# Fitting a minibinder to an archaeal VapC9 protein

The target is VapC9, a PIN-like domain protein from archaea. PIN domains are best known as ribonucleases, including the toxins of VapBC toxin-antitoxin systems.

Target sequence: MNVVLDANALMMPFEYRLNLDLEIKRVLGNVNILVPSCILGELERLSRKRWEAKAALQLAKKYEMIEVEKLGDNGVLEAAKKLNAYVVTNDRAFARILKKEGIKVISMKQNHLVIEND

The starting design was an 89-residue minibinder: QKRSRYSLILEEDGTVVFKFGDGGKLYLRARSFDKLAEKLKDLLEKNGISSTFFKKDGSEYFVFEIDEEDDEELIDEILEIFIEFYDAQ

This is the structural model for those sequences.
């Protein structure tokens, strides 16, 4: 079972009192956590202005990367389809798109991760 | 010459926070504030940067100043130390 992180998910541990690995394990058990290549690029650009993105980029190094051709939300969607993966995101518009594509979504509620209903 | 003040803080409830010069903050999931601060102090000393430790109102503070524009590599090393001490248990 695989989980894909977007940029906001990688910034969660630094913006909130939340341990990303422990919360993923709590909701899904043992899974592979992956970061799409487009998200590393996004974090690199954000890191020039935001400390949370600088920290997230360093955190991302502990996870496996999946190379994708598309950028942004489309790159995350590409990765999730390739891996048959859950996606962790707090972007409501993107979560709606993911659900329409049959991809399961995990979001943060009150400093805890939850699996969203369709 | 613009120097920013940075603070590593152990709050009363055990939360470790890093504050930086523009008023923002990062929550850090660190196993030990003391070991993190000591590692950071060693890095800063190698770069000729002094630091101050003090306790106030139930919290502990480790404070230093750096010039962000001239010390980009040092900032990256600081962040690597934060992730090294990230408690993933």
């Amino acid at each position: 079972m695989n989980v894909v992180l977007d940029a906001n998910a990688l910034m969660m541990p630094f913006e909130y009192r939340l341990n990303l690995d422990l919360e993923i394990k709590r909701v899904l058990g043992n899974v592979n956590i992956l970061v799409p290549s487009c998200i590393l690029g996004e974090l690199e650009r954000l890191s020039r202005k935001r400390w949370e993105a600088k920290a997230a980029l360093q955190l991302a190094k502990k996870y496996e990367m999946i190379e994708v051709e598309k950028l942004g939300d489309n790159g995350v969607l590409e990765a999730a389809k390739k891996l048959n993966a859950y996606v962790v995101t707090n972007d409501r518009a993107f979560a709606r798109i993911l659900k329409k594509e049959g991809i399961k979504v995990i979001s943060m509620k009150q400093n805890h991760l939850v699996i969203e209903n369709d | 010459q613009k120097r920013s003040r940075y603070s590593l803080i152990l709050e009363e409830d055990g939360t470790v926070v890093f504050k930086f010069g523009d008023g923002g903050k990062l929550y850090l999931r660190a196993r030990s504030f003391d070991k993190l601060a000591e590692k950071l102090k060693d890095l800063l000393e190698k770069n000729g940067i002094s630091s101050t430790f003090f306790k106030k109102d139930g919290s502990e503070y480790f404070v230093f100043e750096i010039d962000e524009e001239d010390d980009e590599e040092l900032i990256d090393e600081i962040l690597e130390i934060f992730i090294e001490f990230y408690d993933a248990q």

The site on the target has two parts. A loop runs from Pro13 to Asn19, and beside it lies a helical surface bearing Trp51, Glu52, Lys54, Ala55, Gln58, Leu59 and Lys62. At the start, the binder's third strand lay along the loop, while its second helix stretched from the target's Trp51 toward Asn19.

All the structures and binding outcomes here came from computer prediction, not from measurement. Each variant was built on the best design so far, called the baseline, and was compared with it.

## The Trp51 patch and the binder's second helix

The first variant was L26Y. The binder's Leu26, on the third strand, rested against the target's Phe14, Trp51 and Glu52. The prediction was that this variant should bind less tightly than the baseline. It could not be placed on the target with confidence, so there were no new contacts to read. Tyrosine is longer and flatter than leucine and carries a polar hydroxyl, which may have been awkward between two aromatic rings. Leu26 stayed.

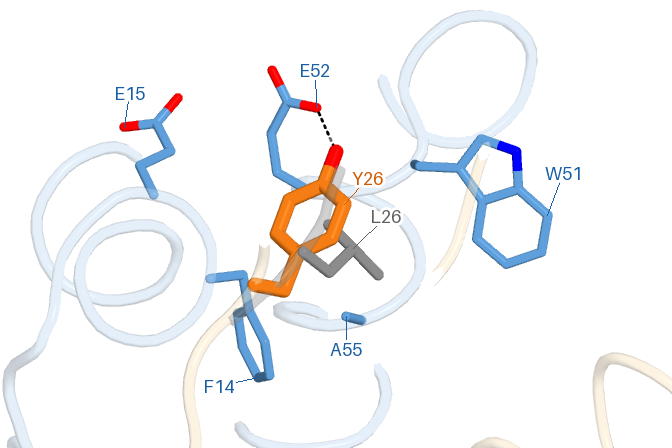
L26Y beside the target's Phe14, Trp51 and Glu52, with the old side chain in gray, the new one in orange and target residues in blue. In every panel, a dashed line is a polar contact in that particular model; a bond that most other predictions lack is treated as absent in the text.

Next came E68R with L79D. The binder's Glu68, in a loop, only grazed the target's Trp51, while Leu79, on the second helix, lay against the target's Trp51, Lys54 and Ala55. The pair was predicted to be highly detrimental to binding and was discarded. Again, no reliable binding position emerged. L79D was the natural suspect, since burying a carboxylate against nonpolar groups is costly and aspartate is a poor helix former. The charge reversal at position 68 may also have contributed.

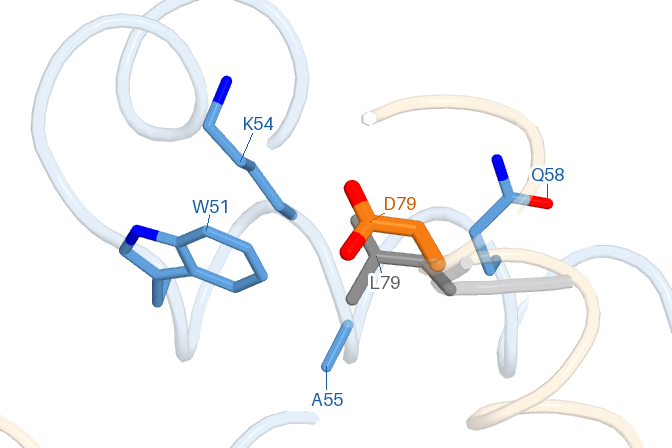
L79D laid onto the earlier design's pose, with the target's Trp51, Lys54, Ala55 and Gln58.

A88Q changed a residue near the end of the same helix, where alanine brushed the target's Asn19, Asp21, Leu22 and Lys62. By the model's estimate, this variant might well bind about as tightly as the baseline. The glutamine found no lasting partner. Nearby, the binder's Asp87 gained a salt bridge to the target's Lys62, but it and Tyr86 each lost a hydrogen bond to the target's Asn19. These changes may have roughly cancelled, and the mutation was not kept.

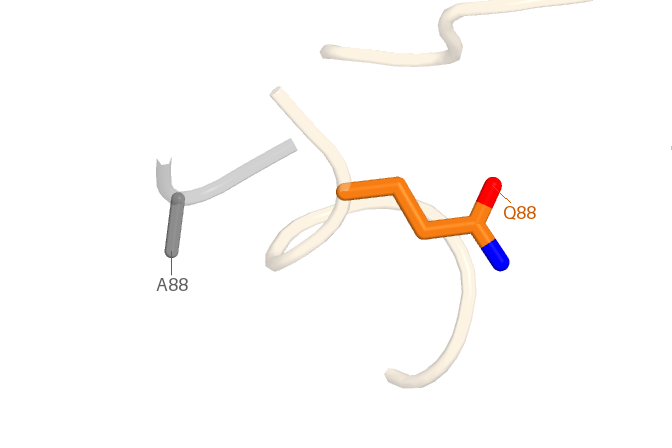
A88Q with the old binder laid onto the new pose and no target residue close enough to be drawn.

L26A returned to the binder leucine that touched the target's Phe14, Trp51 and Glu52. Introducing it decreased the predicted affinity, and the model could not settle on how the two proteins met. Alanine probably left too little nonpolar surface to fill the space. With both a larger and a smaller side chain faring worse, leucine appeared to have a suitable size and shape, and it remained.

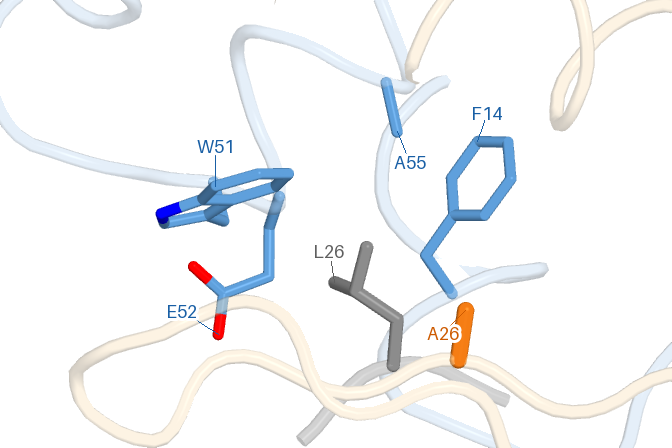
L26A laid onto the earlier design's pose, with the target's Phe14, Trp51, Glu52 and Ala55.

## The binder's sheet and the target's loop

Y27V and R29M were made together. The binder's Tyr27 formed a backbone-to-backbone hydrogen bond with the target's Phe14 and leaned on Glu15, Tyr16 and Arg17. The binder's Arg29, in the following loop, made glancing contact with the target's Leu18 and Asn19. With both mutations present, predicted binding appeared enhanced, and this variant became the baseline.

Val27 kept the backbone bond and the contact with Glu15, while Met29 settled against Arg17. Elsewhere, the binder's Leu26 reached the target's Ala55 and Tyr86 gained a hydrogen bond to the target's Asp21. The binder's Tyr6 and Phe18 left Trp51, and its Asp13 lost a salt bridge to Arg17. Valine is well suited to strands, and methionine can lie along an arginine's carbon chain without repelling its positive charge. Either effect could have helped, but this variant could not separate them.

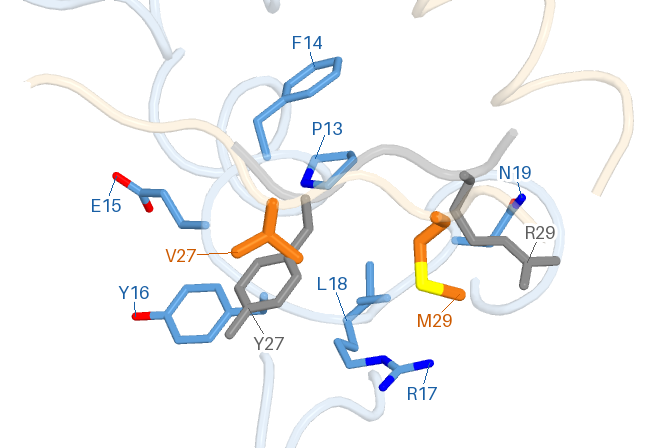
Y27V and R29M alongside the target's loop from Pro13 to Asn19.

F20K replaced a phenylalanine on the binder's second strand that sat against the target's Trp51. Given this mutation, predicted binding dropped. The lysine still touched Trp51, but the binder's Leu26 lost contact with Trp51 and Glu52, and Val27 came away from Glu15. A flexible, charged chain probably supported this nonpolar cluster less well than a rigid ring did. Phe20 was retained.

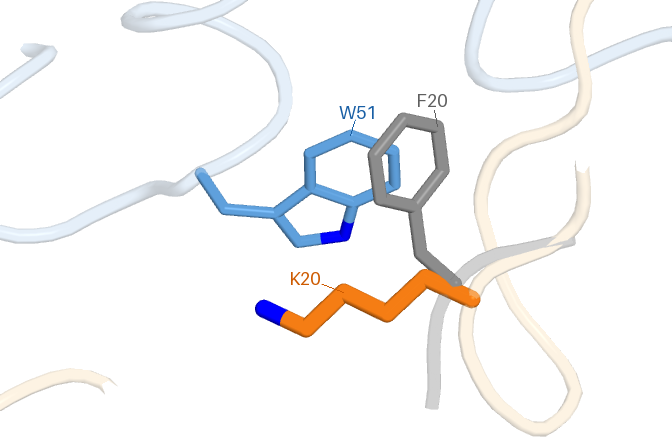
F20K and the target's Trp51, with the old binder laid onto the new pose.

The next variant combined F20I with M29D, changing binder residues that rested on the target's Trp51 and Arg17, respectively. It was expected to bind less tightly than the baseline and was set aside. Ile20 still reached Trp51, but Asp29 made no persistent contact, even though its charge might have seemed a match for Arg17. The binder's Val27 lost its backbone bond to Phe14, and a new salt bridge from the binder's Glu72 to the target's Lys54 apparently did not compensate. Losing the ring, losing the methionine, or both could have been responsible.

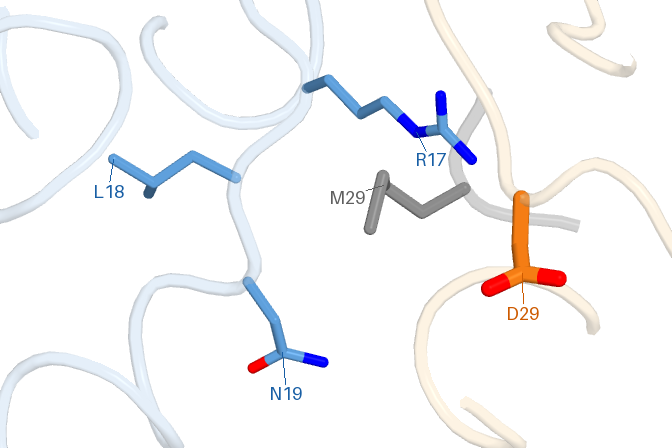
M29D near the target's Arg17, Leu18 and Asn19.

G24V added a side chain on the binder's third strand, where glycine had only skimmed the target's Trp51. The model rated it as likely detrimental to binding. The valine made just slight contact with the target's Phe14, while the binder's Leu26 lost Ala55 and Val27 lost Glu15. Glycine allows backbone angles that valine resists, so the mutation may have shifted the strand. Gly24 stayed.

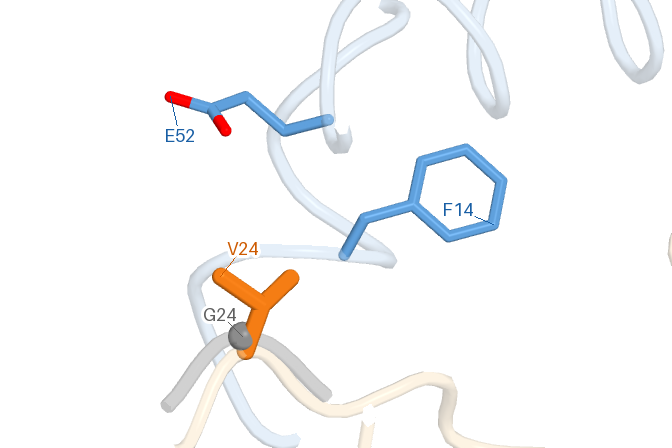
G24V near the target's Phe14 and Glu52, with the old binder laid onto the new pose.

## Around and behind the contact surface

F54V altered the binder's fourth strand, at a phenylalanine with no regular contact with the target. The prediction suggested that this variant might well bind more tightly than the baseline, and it was adopted. The valine did not engage the target either, and the binder's Leu26 lost its contact with the target's Ala55. The contacts did not explain the gain, though an effect on the binder's own fold was possible.

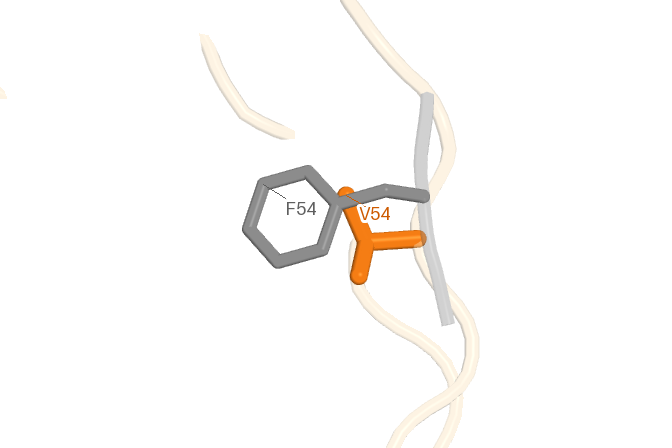
F54V, with no target residue close enough to be drawn.

R31A shortened a binder loop residue that also had no stable partner on the target. Introducing it increased the predicted affinity, so the baseline now carried Y27V, R29M, F54V and R31A. Ala31 remained out of contact, but the binder's Tyr86 gained a hydrogen bond to the backbone of the target's Asp21. Any benefit was presumably indirect, perhaps a small adjustment in how the binder sat.

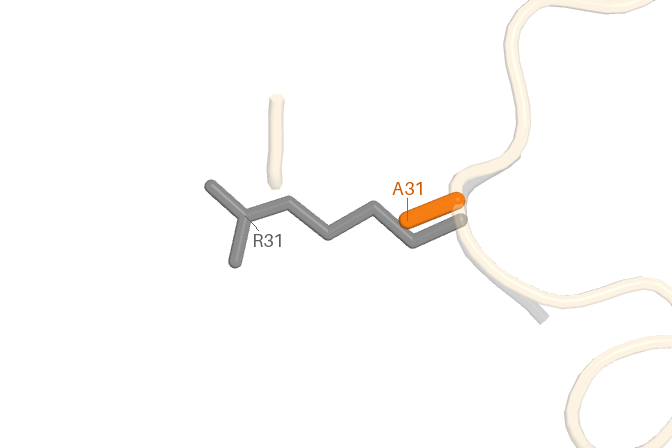
R31A, with no target residue near enough to appear.

D13S was paired with E77R. The binder's Asp13, in a loop, by now only brushed the target's Arg17, and Glu77, on the second helix, had no consistent target contact. In their presence, predicted binding appeared greatly diminished, and neither was kept. The new side chains did not engage the target. The binder's Tyr6 and Leu79 gained contact with Trp51, but its Thr15 stopped packing on Arg17, and its Asp22 lost both a hydrogen bond and packing with Trp51. Both mutations made the binder more positive, which may have been unfavorable facing Arg17 and Lys54, although neither was tested alone.

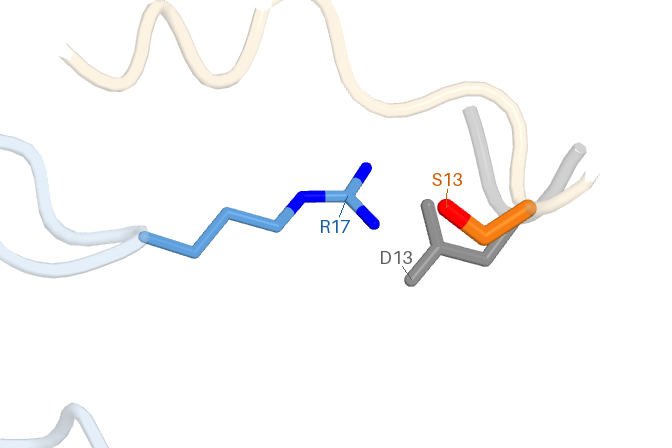
D13S beside the target's Arg17.

## The strand pairing at Phe14 and the sheet behind it

V27F put a ring at the binder position where valine bonded to the backbone of the target's Phe14 and, in the current baseline, touched Glu15, Tyr16 and Arg17. Given this mutation, predicted binding dropped steeply, and it was rejected. Phe27 kept Tyr16 and Arg17 but lost Glu15, and the backbone bond to Phe14 passed to the binder's Lys25. The binder's Glu11 gained a salt bridge to Arg17, while Thr15 lost its packing there and Asp22 let go of Trp51. The bulkier side chain seemed to fit poorly against the loop.

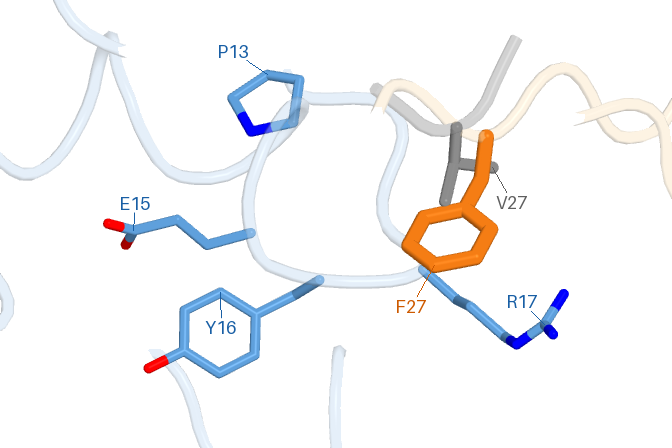
V27F with the target's Pro13, Glu15, Tyr16 and Arg17, the old binder laid onto the new pose.

V27F was then combined with F62I. Besides the valine lying along the target's loop, this changed a phenylalanine on the binder's fifth strand that had no sustained target contact. The variant was expected to bind far less tightly than the baseline and was not kept. Ile62 stayed clear of the target. This time Phe27 held the backbone bond and touched everything from Phe14 to Arg17, while the binder's Tyr86 lost a hydrogen bond to the target's Asp21. The contacts hardly explained so large a fall, and they suggested that a broken backbone bond was not the whole problem with phenylalanine.

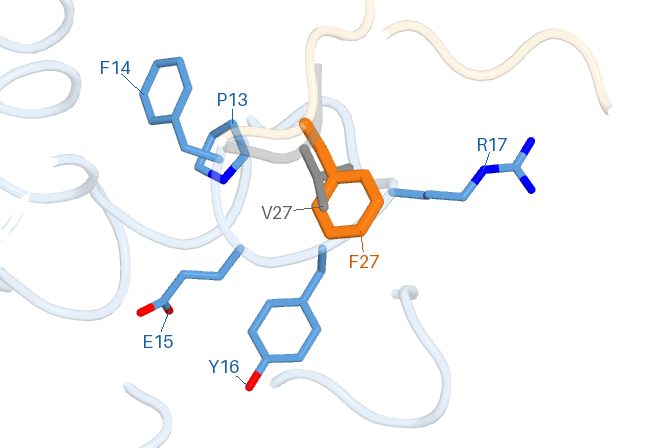
V27F against the target's loop from Pro13 to Arg17.

L8I swapped leucine for its isomer on the binder's first strand, at a position with no steady hold on the target. It was predicted to be strongly detrimental to binding. Ile8 made no lasting contact either. The binder's Asp13 regained its salt bridge to Arg17, but Asp22 lost Trp51 and Val27 lost its backbone bond to Phe14. Moving the side chain's branch point may have disturbed the packing that positioned the sheet. Leu8 remained.

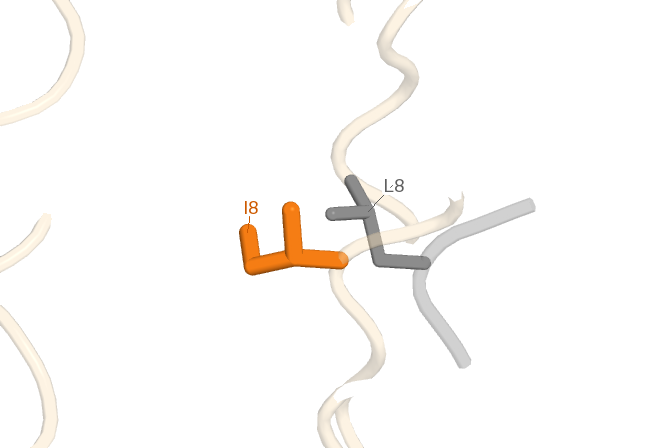
L8I, with no target residue within drawing range.

## The rim near Lys62, Glu52 and Trp51

D87S changed the aspartate near the end of the binder's second helix, which in this baseline formed a salt bridge with the target's Lys62. On its own, the model suggested, it might well leave the binder holding less tightly. Serine only grazed Lys62, and the binder's Tyr86 lost backbone-mediated hydrogen bonds to the target's Asn19 and Asp21. The charge pair probably helped to hold the helix end in place, and Asp87 was kept.

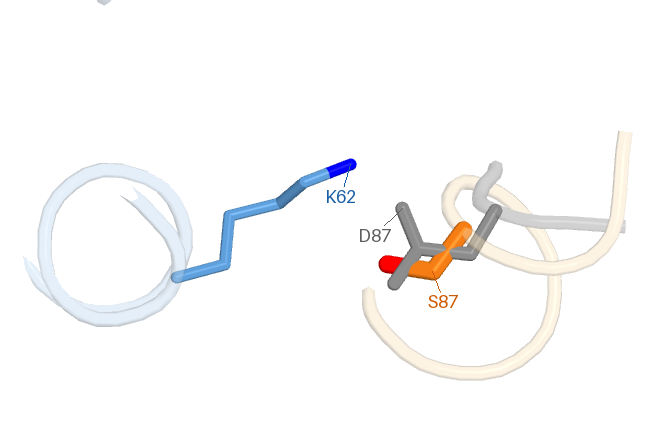
D87S next to the target's Lys62.

Another variant joined V27F and D87S, changing the binder's contacts with the target's Phe14 loop and Lys62 at once. Introducing both sharply decreased the predicted affinity, and the baseline stood. Phe27 touched only Tyr16 and Arg17, without the backbone bond, and Ser87 scarcely reached Lys62. The binder's Tyr86 lost the same bonds as with D87S alone, and Asp22 stopped packing on Trp51. Each mutation had been unfavorable by itself, and neither appeared to rescue the other.

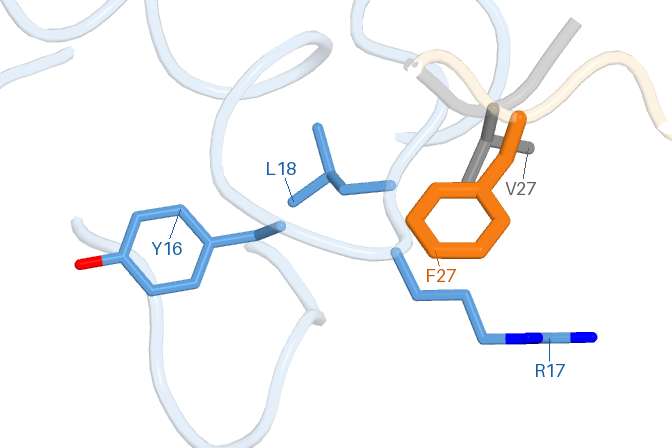
V27F with the target's Tyr16, Arg17 and Leu18, the old binder laid onto the new pose.

K25I came with E80N. The binder's Lys25, on the third strand, lightly touched the target's Phe14 and Glu52, while Glu80, on the second helix, just reached the target's Gln58. With these mutations, predicted binding appeared much diminished, so both were dropped. Ile25 still brushed Glu52 and Asn80 still brushed Gln58, while the binder's Tyr86 lost its backbone hydrogen bond to Asn19. Such small contact changes did not account for the result. Lost attraction to Glu52, or asparagine's weak preference for helices, may have played a part.

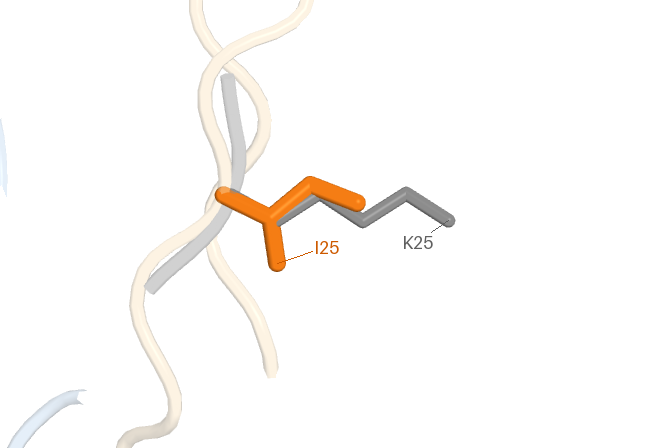
K25I, with no target residue close enough to be shown.

D22M replaced the binder loop aspartate that both hydrogen-bonded to the target's Trp51 and lay against it. Given this mutation, predicted binding fell sharply, and it was not adopted. Methionine made no dependable contact with the target. The binder's Thr15 also lost its packing on Arg17, although Asp13 formed a salt bridge there. Tryptophan has a ring NH as well as nonpolar faces, and aspartate probably supplied a hydrogen-bond acceptor that methionine could not match.

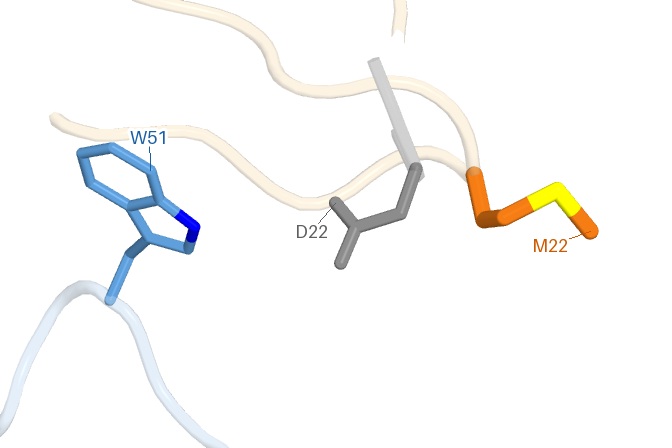
D22M beside the target's Trp51.

## The interface as a whole

The best design carried Y27V, R29M, R31A and F54V. It was predicted to bind far better than the starting design, and its interface was modelled with confidence.

Final sequence: QKRSRYSLILEEDGTVVFKFGDGGKLVLMAASFDKLAEKLKDLLEKNGISSTFVKKDGSEYFVFEIDEEDDEELIDEILEIFIEFYDAQ

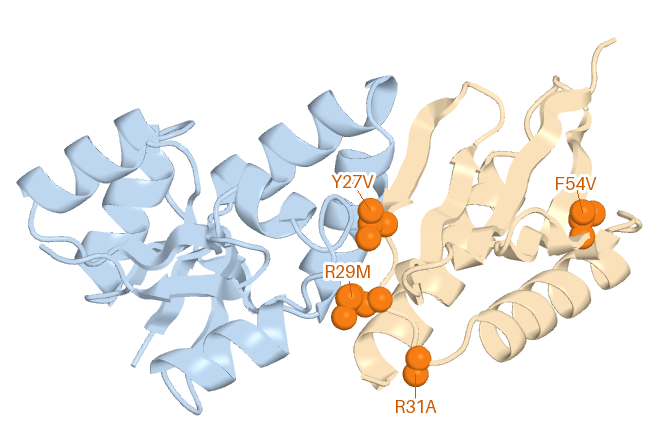
The final complex, with the target in pale blue, the binder in pale orange and the side chains that differ from the start as orange spheres.

Around the target's Trp51, the predictions favored a nonpolar cluster with a polar partner at its edge. The binder's Phe20, Leu26 and Ile75 provided the packing, and Asp22 provided the hydrogen bond. Position 26 preferred leucine to tyrosine or alanine, position 20 preferred phenylalanine to lysine, and position 22 preferred aspartate to methionine.

Along the target's loop, they favored a compact, strand-forming residue at binder position 27, with its backbone bonded to Phe14. Every variant with phenylalanine there fared far worse. The target's Arg17 was met by uncharged side chains, the binder's Thr15 and Met29, and gaining a salt bridge to it did not rescue any variant.

On the binder's second helix, the favored design placed Leu79 against the target's Lys54 and Ala55, and Ile83 against Phe14 and Leu59. Tyr86 packed on the target's Pro13, Asn19 and Leu59 and made hydrogen bonds from Asn19 to Asp21. The binder's Glu72 and Asp76 paired with the target's Lys54, and Asp87 paired with Lys62. Of these helix residues, only Asp87 was tested alone, so the case for the others rested mainly on their modelled contacts.

Overall, the predictions favored keeping charge out of the nonpolar cluster, keeping acidic partners for the target's lysines, and avoiding extra bulk at binder positions 24, 26 and 27. They also favored care away from the interface, since binder positions 8, 31 and 54 all changed predicted binding without steadily touching the target.